# Side-chain replacements in a nanobody against a bacterial nucleotidyltransferase domain protein

The surface covered by this nanobody was mostly helical, with an exposed tryptophan and phenylalanine set among acidic side chains, and a strand and loops alongside. It belonged to a bacterial nucleotidyltransferase domain-containing protein. None of these nanobodies was made or assayed, and every structure and outcome is a prediction.

Target sequence: MAKKAGQARMAGISAADRQIARELRRRLAQGVKIEDFRVFGSRVRGEATPESDLDVYLVVTELTPALRRWIDEVAWEVGFDGDLVISTLVTTRRGLEKGPFGAQPVVQTIEREGIPL

Starting nanobody: QVQLVESGGGLVQAGGSLRLSCAASGRTSSLFVMGWFRQAPGKEREIVGAIFWITGRTYYADSVRGRVTISRDYAQNTVYLQMNSLKPEDTAVYYCAAVDRERYTVSGSRRSFDYWGQGTQVTVSS

Numbering is sequential along each chain and follows no antibody scheme. At the start, the binder's F32, V33, F52 and F113 surrounded target W76, while its F37, I47 and F113 met target F80. Binder R57 formed salt bridges with target E73 and E77, and binder R101 with target D72. Each trial was compared with the reference, the best design up to that point.

## Trial 1: Y59→H and R111→K

With Y59→H in CDR2 and R111→K in CDR3, the design ranked about the same as the start, which remained the reference. Histidine kept tyrosine's hydrogen bond to target D81 but lost its contact with E77. Lysine gave up only a glancing contact with target D83. Preserving the hydrogen bond may have made the smaller ring acceptable.

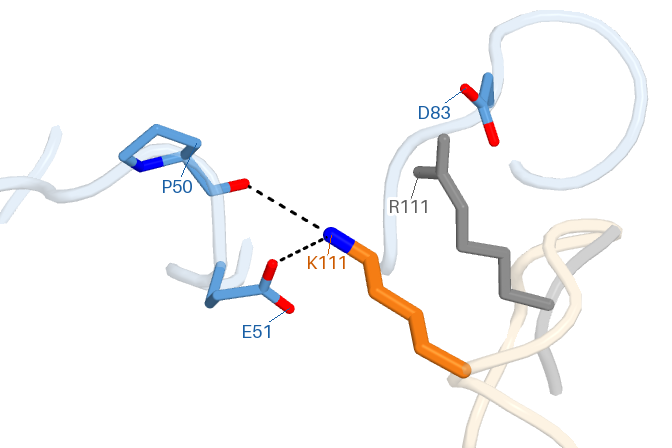
R111→K is shown near target P50, E51 and D83, with the old side chain gray, the new one orange and target residues blue. Throughout, dashed lines are the polar contacts of just the one model drawn; the text counts only contacts that most of the models share.

## Trial 2: F52→L and S109→T

Pairing F52→L in CDR2 with S109→T in CDR3 sharply decreased predicted affinity. The F52 ring had rested against target E73, W76 and E77, whereas S109 had only grazed target V85. The variant could not be placed reliably, so its contacts were unknown. Leucine may have lacked the broad, flat face needed against the helix, though neither replacement was tried alone.

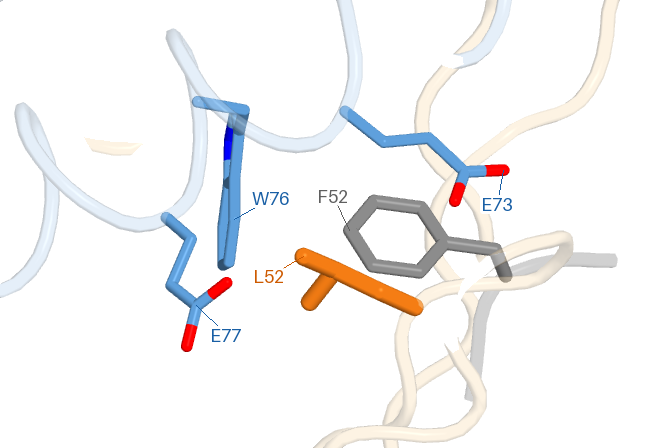
F52→L is shown with target E73, W76 and E77.

## Trial 3: M34→I and T55→S

The design carrying M34→I in CDR1 and T55→S in CDR2 ranked higher and became the reference. Neither residue at position 34 touched the target consistently. Serine kept threonine's hydrogen bond to target E73 but shed its packing against R69 and E73, and binder R57 gained contact with target W70. Losing a methyl group may have let CDR2 settle differently, but an internal effect of I34 was also possible.

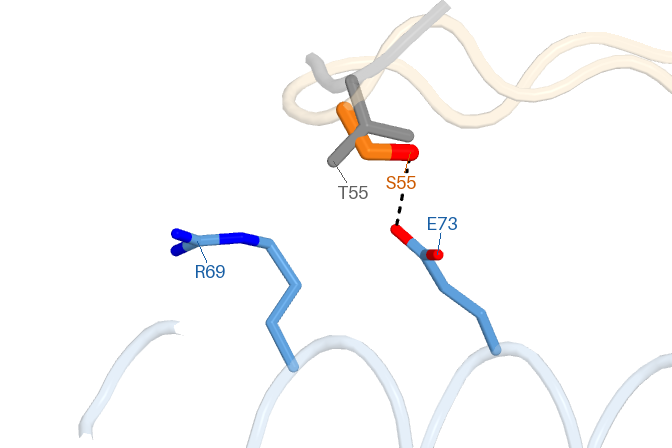
T55→S is shown beside target R69 and E73.

## Trial 4: V99→E and V106→S

Predicted affinity increased with V99→E and V106→S in CDR3, and both were carried forward. V99 had only brushed target W76, whereas glutamate formed a hydrogen bond with it, as a carboxylate can with an indole NH. At position 106, valine's packing against target V85 gave way to serine's light touch on D53. The new hydrogen bond was a plausible source of the gain, although serine may have contributed.

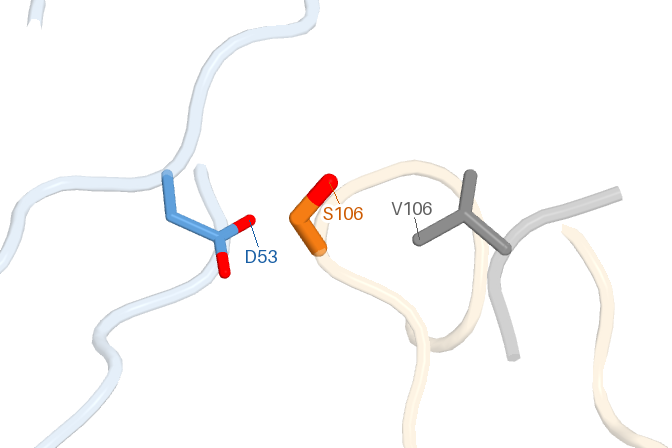
V106→S is shown near target D53, with the old binder laid onto the new pose.

## Trial 5: F52→N, G108→L and R110→K

Together, F52→N, G108→L and R110→K made the nanobody far less likely to bind, by the model, and no dependable pose emerged. In the reference, F52 had covered part of the target helix, G108 had made no lasting contact, and R110 had formed a salt bridge with target D83. Trading a ring for a small amide probably cost packing, and replacing glycine could also have strained CDR3.

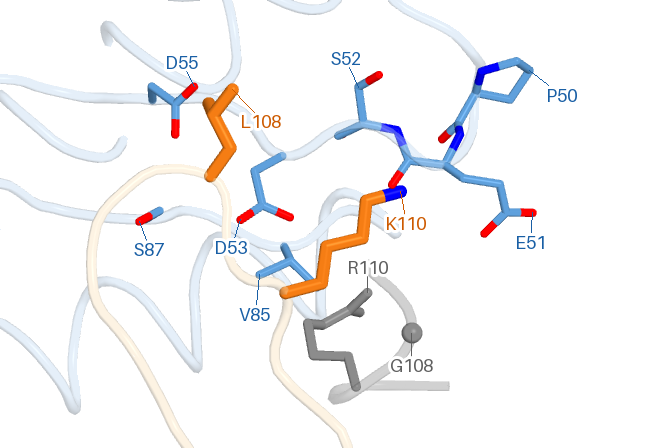
R110→K and G108→L are shown with target P50, E51, S52, D53, D55, V85 and S87, with the variant laid onto the earlier pose.

## Trial 6: Y104→M, S106→T and S107→E

The CDR3 combination Y104→M, S106→T and S107→E ranked lower. Faint contacts from Y104 to target S87 and from S107 to target D53 disappeared, while threonine kept position 106 just within reach of D53. Binder A50 also lost contact with target W76. A glutamate near target D53 may have been repelled, but its effect could not be separated from the others.

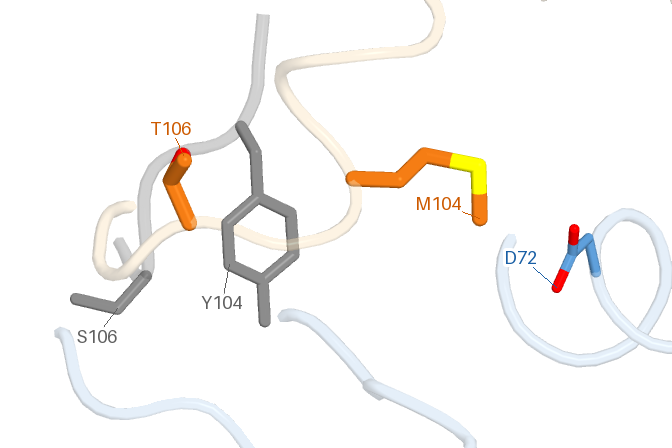
Y104→M and S106→T are shown with target D72, with the old binder laid onto the new pose.

## Trial 7: R101→Y and R110→V

Predicted affinity was essentially unchanged by R101→Y and R110→V, so neither was adopted here. Tyrosine replaced the salt bridge to target D72 with a hydrogen bond and lay against both R69 and D72. Valine gave up the salt bridge to target D83 and merely skimmed V85. Binder L31 gained a backbone hydrogen bond to target R69. The new contacts may have roughly repaid the lost charge pairs.

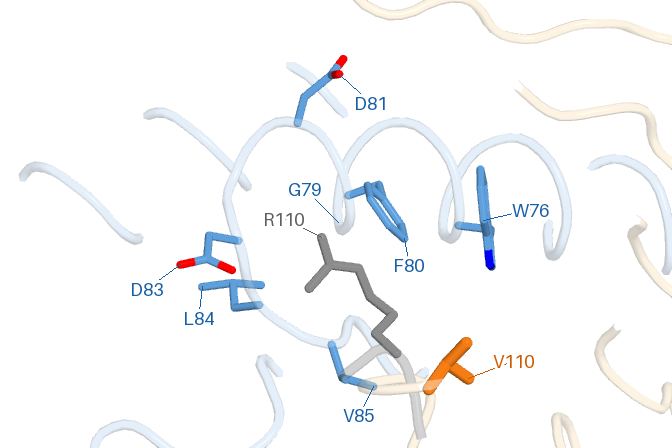
R110→V is shown with target W76, G79, F80, D81, D83, L84 and V85.

## Trial 8: I34→M, T105→G and S106→A

A variant with I34→M, T105→G and S106→A ranked level with the reference, which was retained. Position 34 again made no stable contact. Glycine kept threonine's marginal contact with target D53 and added another with V85, while alanine lost serine's touch on D53. These contacts were apparently too light to matter much in this design.

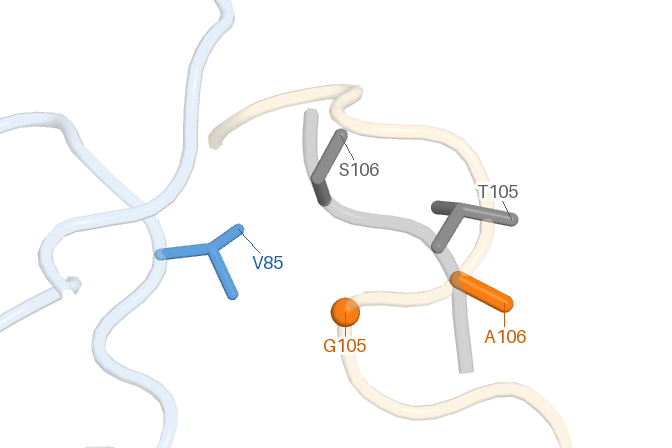
T105→G and S106→A are shown near target V85, with the old binder laid onto the new pose.

## Trial 9: F52→M and R111→V

After F52→M and R111→V, predicted affinity was much lower. The replacements removed the ring lying on target E73, W76 and E77, along with an arginine that by then formed a salt bridge with target D83. No trustworthy pose was found. Flexible methionine, like leucine, may have been a poor substitute for a rigid ring, though the lost charge could also have mattered.

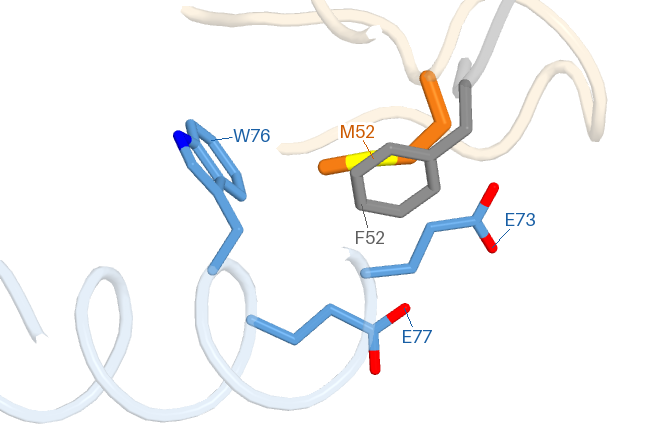
F52→M is shown against target E73, W76 and E77.

## Trial 10: Y59→M and S107→N

The nanobody ranked worse with Y59→M and S107→N. In the reference, Y59 had touched target W76, E77, F80 and D81 and hydrogen-bonded to D81. Methionine retained only the W76 contact, and asparagine lost serine's slight contact with target D53. Set beside the tolerated histidine of trial 1, this suggested that position 59 benefited from a ring able to donate a hydrogen bond.

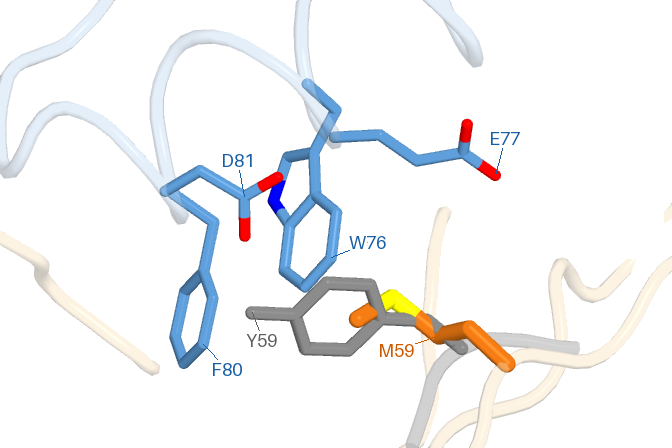
Y59→M is shown with target W76, E77, F80 and D81.

## Trial 11: F52→Y, Y59→L and R111→M

Combining F52→Y, Y59→L and R111→M decreased predicted affinity greatly. Y52 kept phenylalanine's contacts and added hydrogen bonds to target E77 and the backbone of E73. Leucine, however, no longer reached target F80 or D81. The salt bridges from binder positions 110 and 111 to target D83 vanished, and binder R57 left target W70. These losses may have outweighed the new bonds, so tyrosine itself could not be judged.

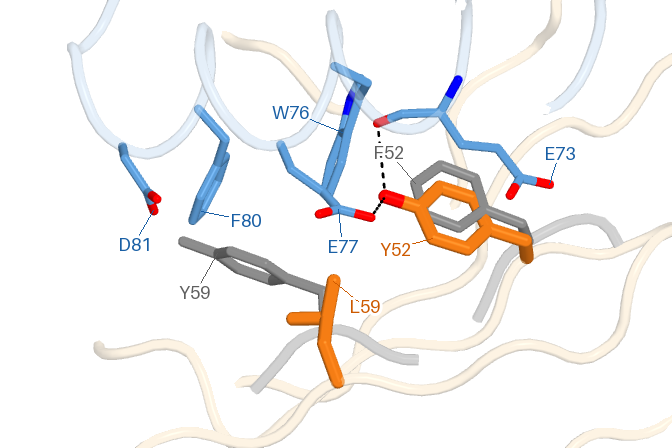
F52→Y and Y59→L are shown with target E73, W76, E77, F80 and D81.

## Trial 12: R101→Y, S107→G and R110→V

With R101→Y, S107→G and R110→V, the design ranked better and became the reference. Y101 again exchanged a salt bridge for packing against target R69 and D72 and a hydrogen bond to D72. V110 lost the bridge to target D83 and grazed F80. Position 107 moved from a light touch on target D53 to equally light ones on W76, V85 and I86. Binder S106 gained a hydrogen bond to target D53 and contact with S87, and binder I47 reached target W76.

Only S107→G distinguished this variant from trial 7, so glycine made the difference in this background. Its small size and backbone freedom probably let CDR3 fit closer to the target strand.

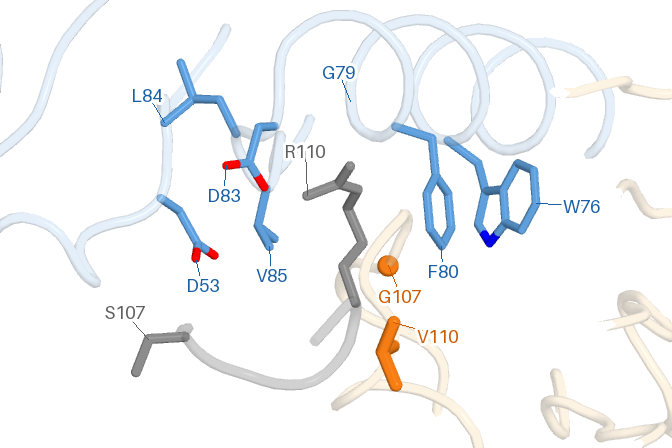
R110→V and S107→G are shown with target D53, W76, G79, F80, D83, L84 and V85.

## Trial 13: Y101→R and V110→E

Y101→R with V110→E ranked far lower. Arginine recovered the salt bridge to target D72 at the expense of tyrosine's packing, and glutamate, like valine, only brushed target F80. Binder Y104 lost target D72, and binder S106 lost target D53 and S87. Because earlier references had accommodated R101, one reasonable suspicion was that E110, near target D81 and D83, pushed CDR3 away.

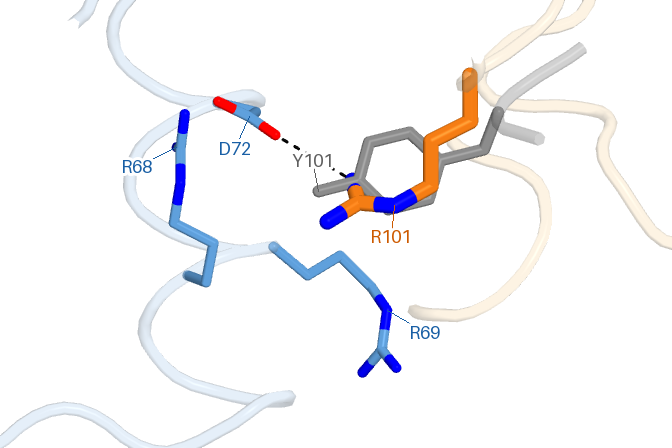
Y101→R is shown beside target R68, R69 and D72.

## Trial 14: F52→N and Y101→S

By the model, a nanobody bearing F52→N and Y101→S was much less likely to bind. The two rings had covered neighboring stretches of the target helix, F52 at E73, W76 and E77, and Y101 at R69 and D72. The variant's placement was too uncertain to interpret, but short polar side chains presumably could not fill those spaces.

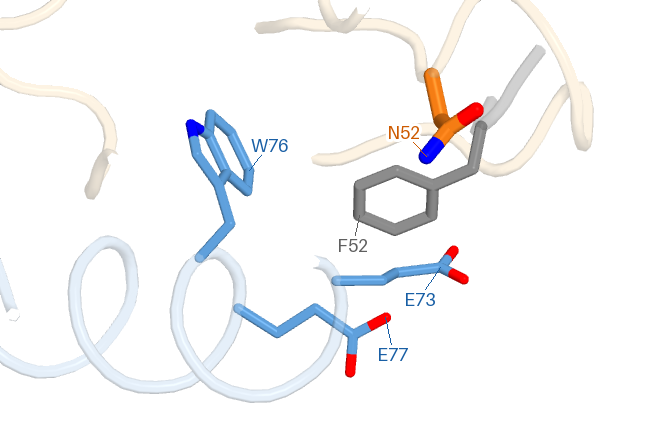
F52→N is shown with target E73, W76 and E77.

## Trial 15: F52→N and S55→N

Predicted affinity decreased steeply with F52→N and S55→N. The pose shifted, and both asparagines made only slight contact with target E73, without the former ring packing or serine's hydrogen bond. Binder Y59 gained a hydrogen bond to target E77, but binder F37, I47 and I54 lost target F80, W76 and R69, respectively. This spread of losses suggested that CDR2 helped position the whole nanobody.

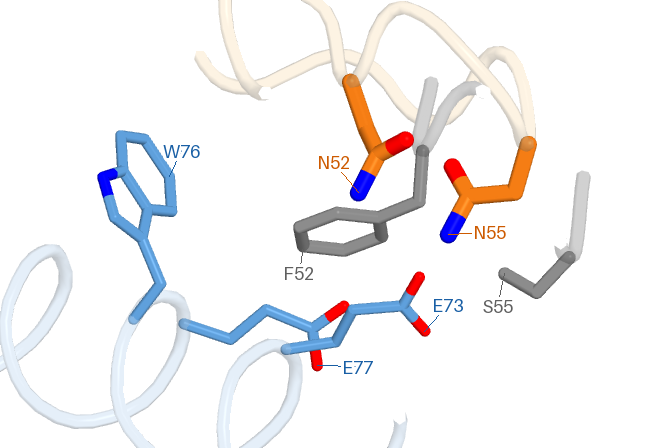
F52→N and S55→N are shown near target E73, W76 and E77.

## Trial 16: V33→I and S109→D

The variant with V33→I in CDR1 and S109→D in CDR3 ranked far worse. Isoleucine still lay against target W76, but binder A50 and E99 lost their contacts with that residue, and binder F37 lost target F80. Aspartate kept serine's faint contact with target V85 but not F80. New contacts from binder V110 to target W76, including a backbone hydrogen bond, and from binder R111 to target F80 did not compensate. Crowding around the tryptophan, added negative charge, or both could have been responsible.

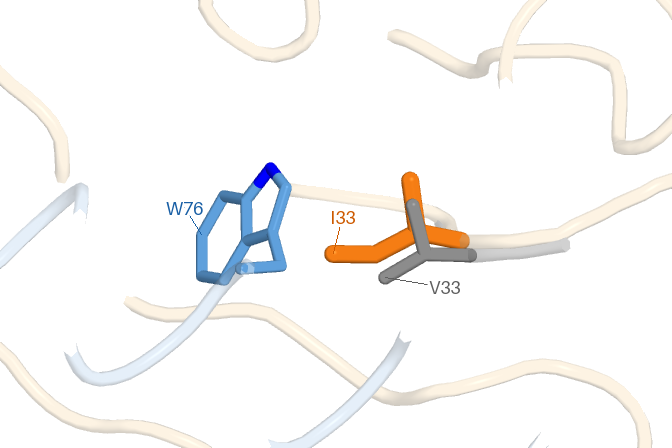
V33→I is shown against target W76.

## The final design

The design from trial 12 was the best overall and ranked far higher than the start. It carried M34→I, T55→S, V99→E, R101→Y, V106→S, S107→G and R110→V, and its interface was predicted with confidence.

Final nanobody: QVQLVESGGGLVQAGGSLRLSCAASGRTSSLFVIGWFRQAPGKEREIVGAIFWISGRTYYADSVRGRVTISRDYAQNTVYLQMNSLKPEDTAVYYCAAEDYERYTSGGSVRSFDYWGQGTQVTVSS

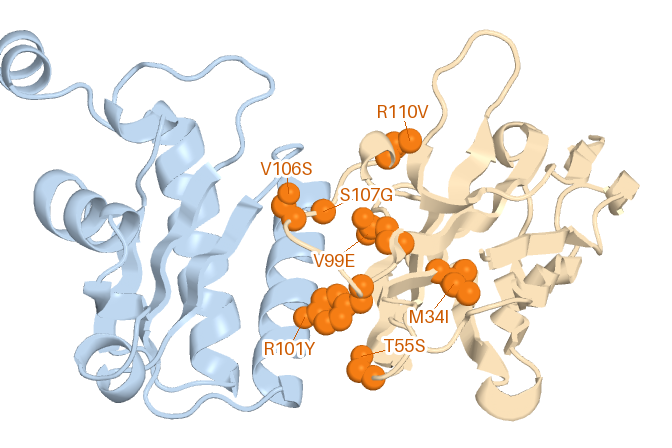
The final complex is shown with the target pale blue, the binder pale orange and the side chains that differ from the start as orange spheres.

## What this target wants from a binder

The predictions favored a largely hydrophobic enclosure for target W76 and F80, built from binder F32, V33, F37, I47, A50, F52, Y59 and F113, with E99 hydrogen-bonding to the tryptophan. Phenylalanine was the safest choice at binder position 52: every variant lacking it ranked far lower, although each carried other replacements. Position 59 appeared to need a ring that could hydrogen-bond to target D81.

Around that core, the favored binder used S55 and R57 to engage the target's helical glutamates, and tyrosine or arginine at 101 to engage target D72. Alongside Y101 and V110, glycine was favored at 107, where it seemed to help S106 reach target D53.

The predictions argued against non-aromatic residues at binder position 52 and methionine or leucine at 59. More tentatively, since those replacements were each tried once and in combination, they disfavored extra bulk at 33 and acidic side chains at 107, 109 or 110, near an already acidic surface.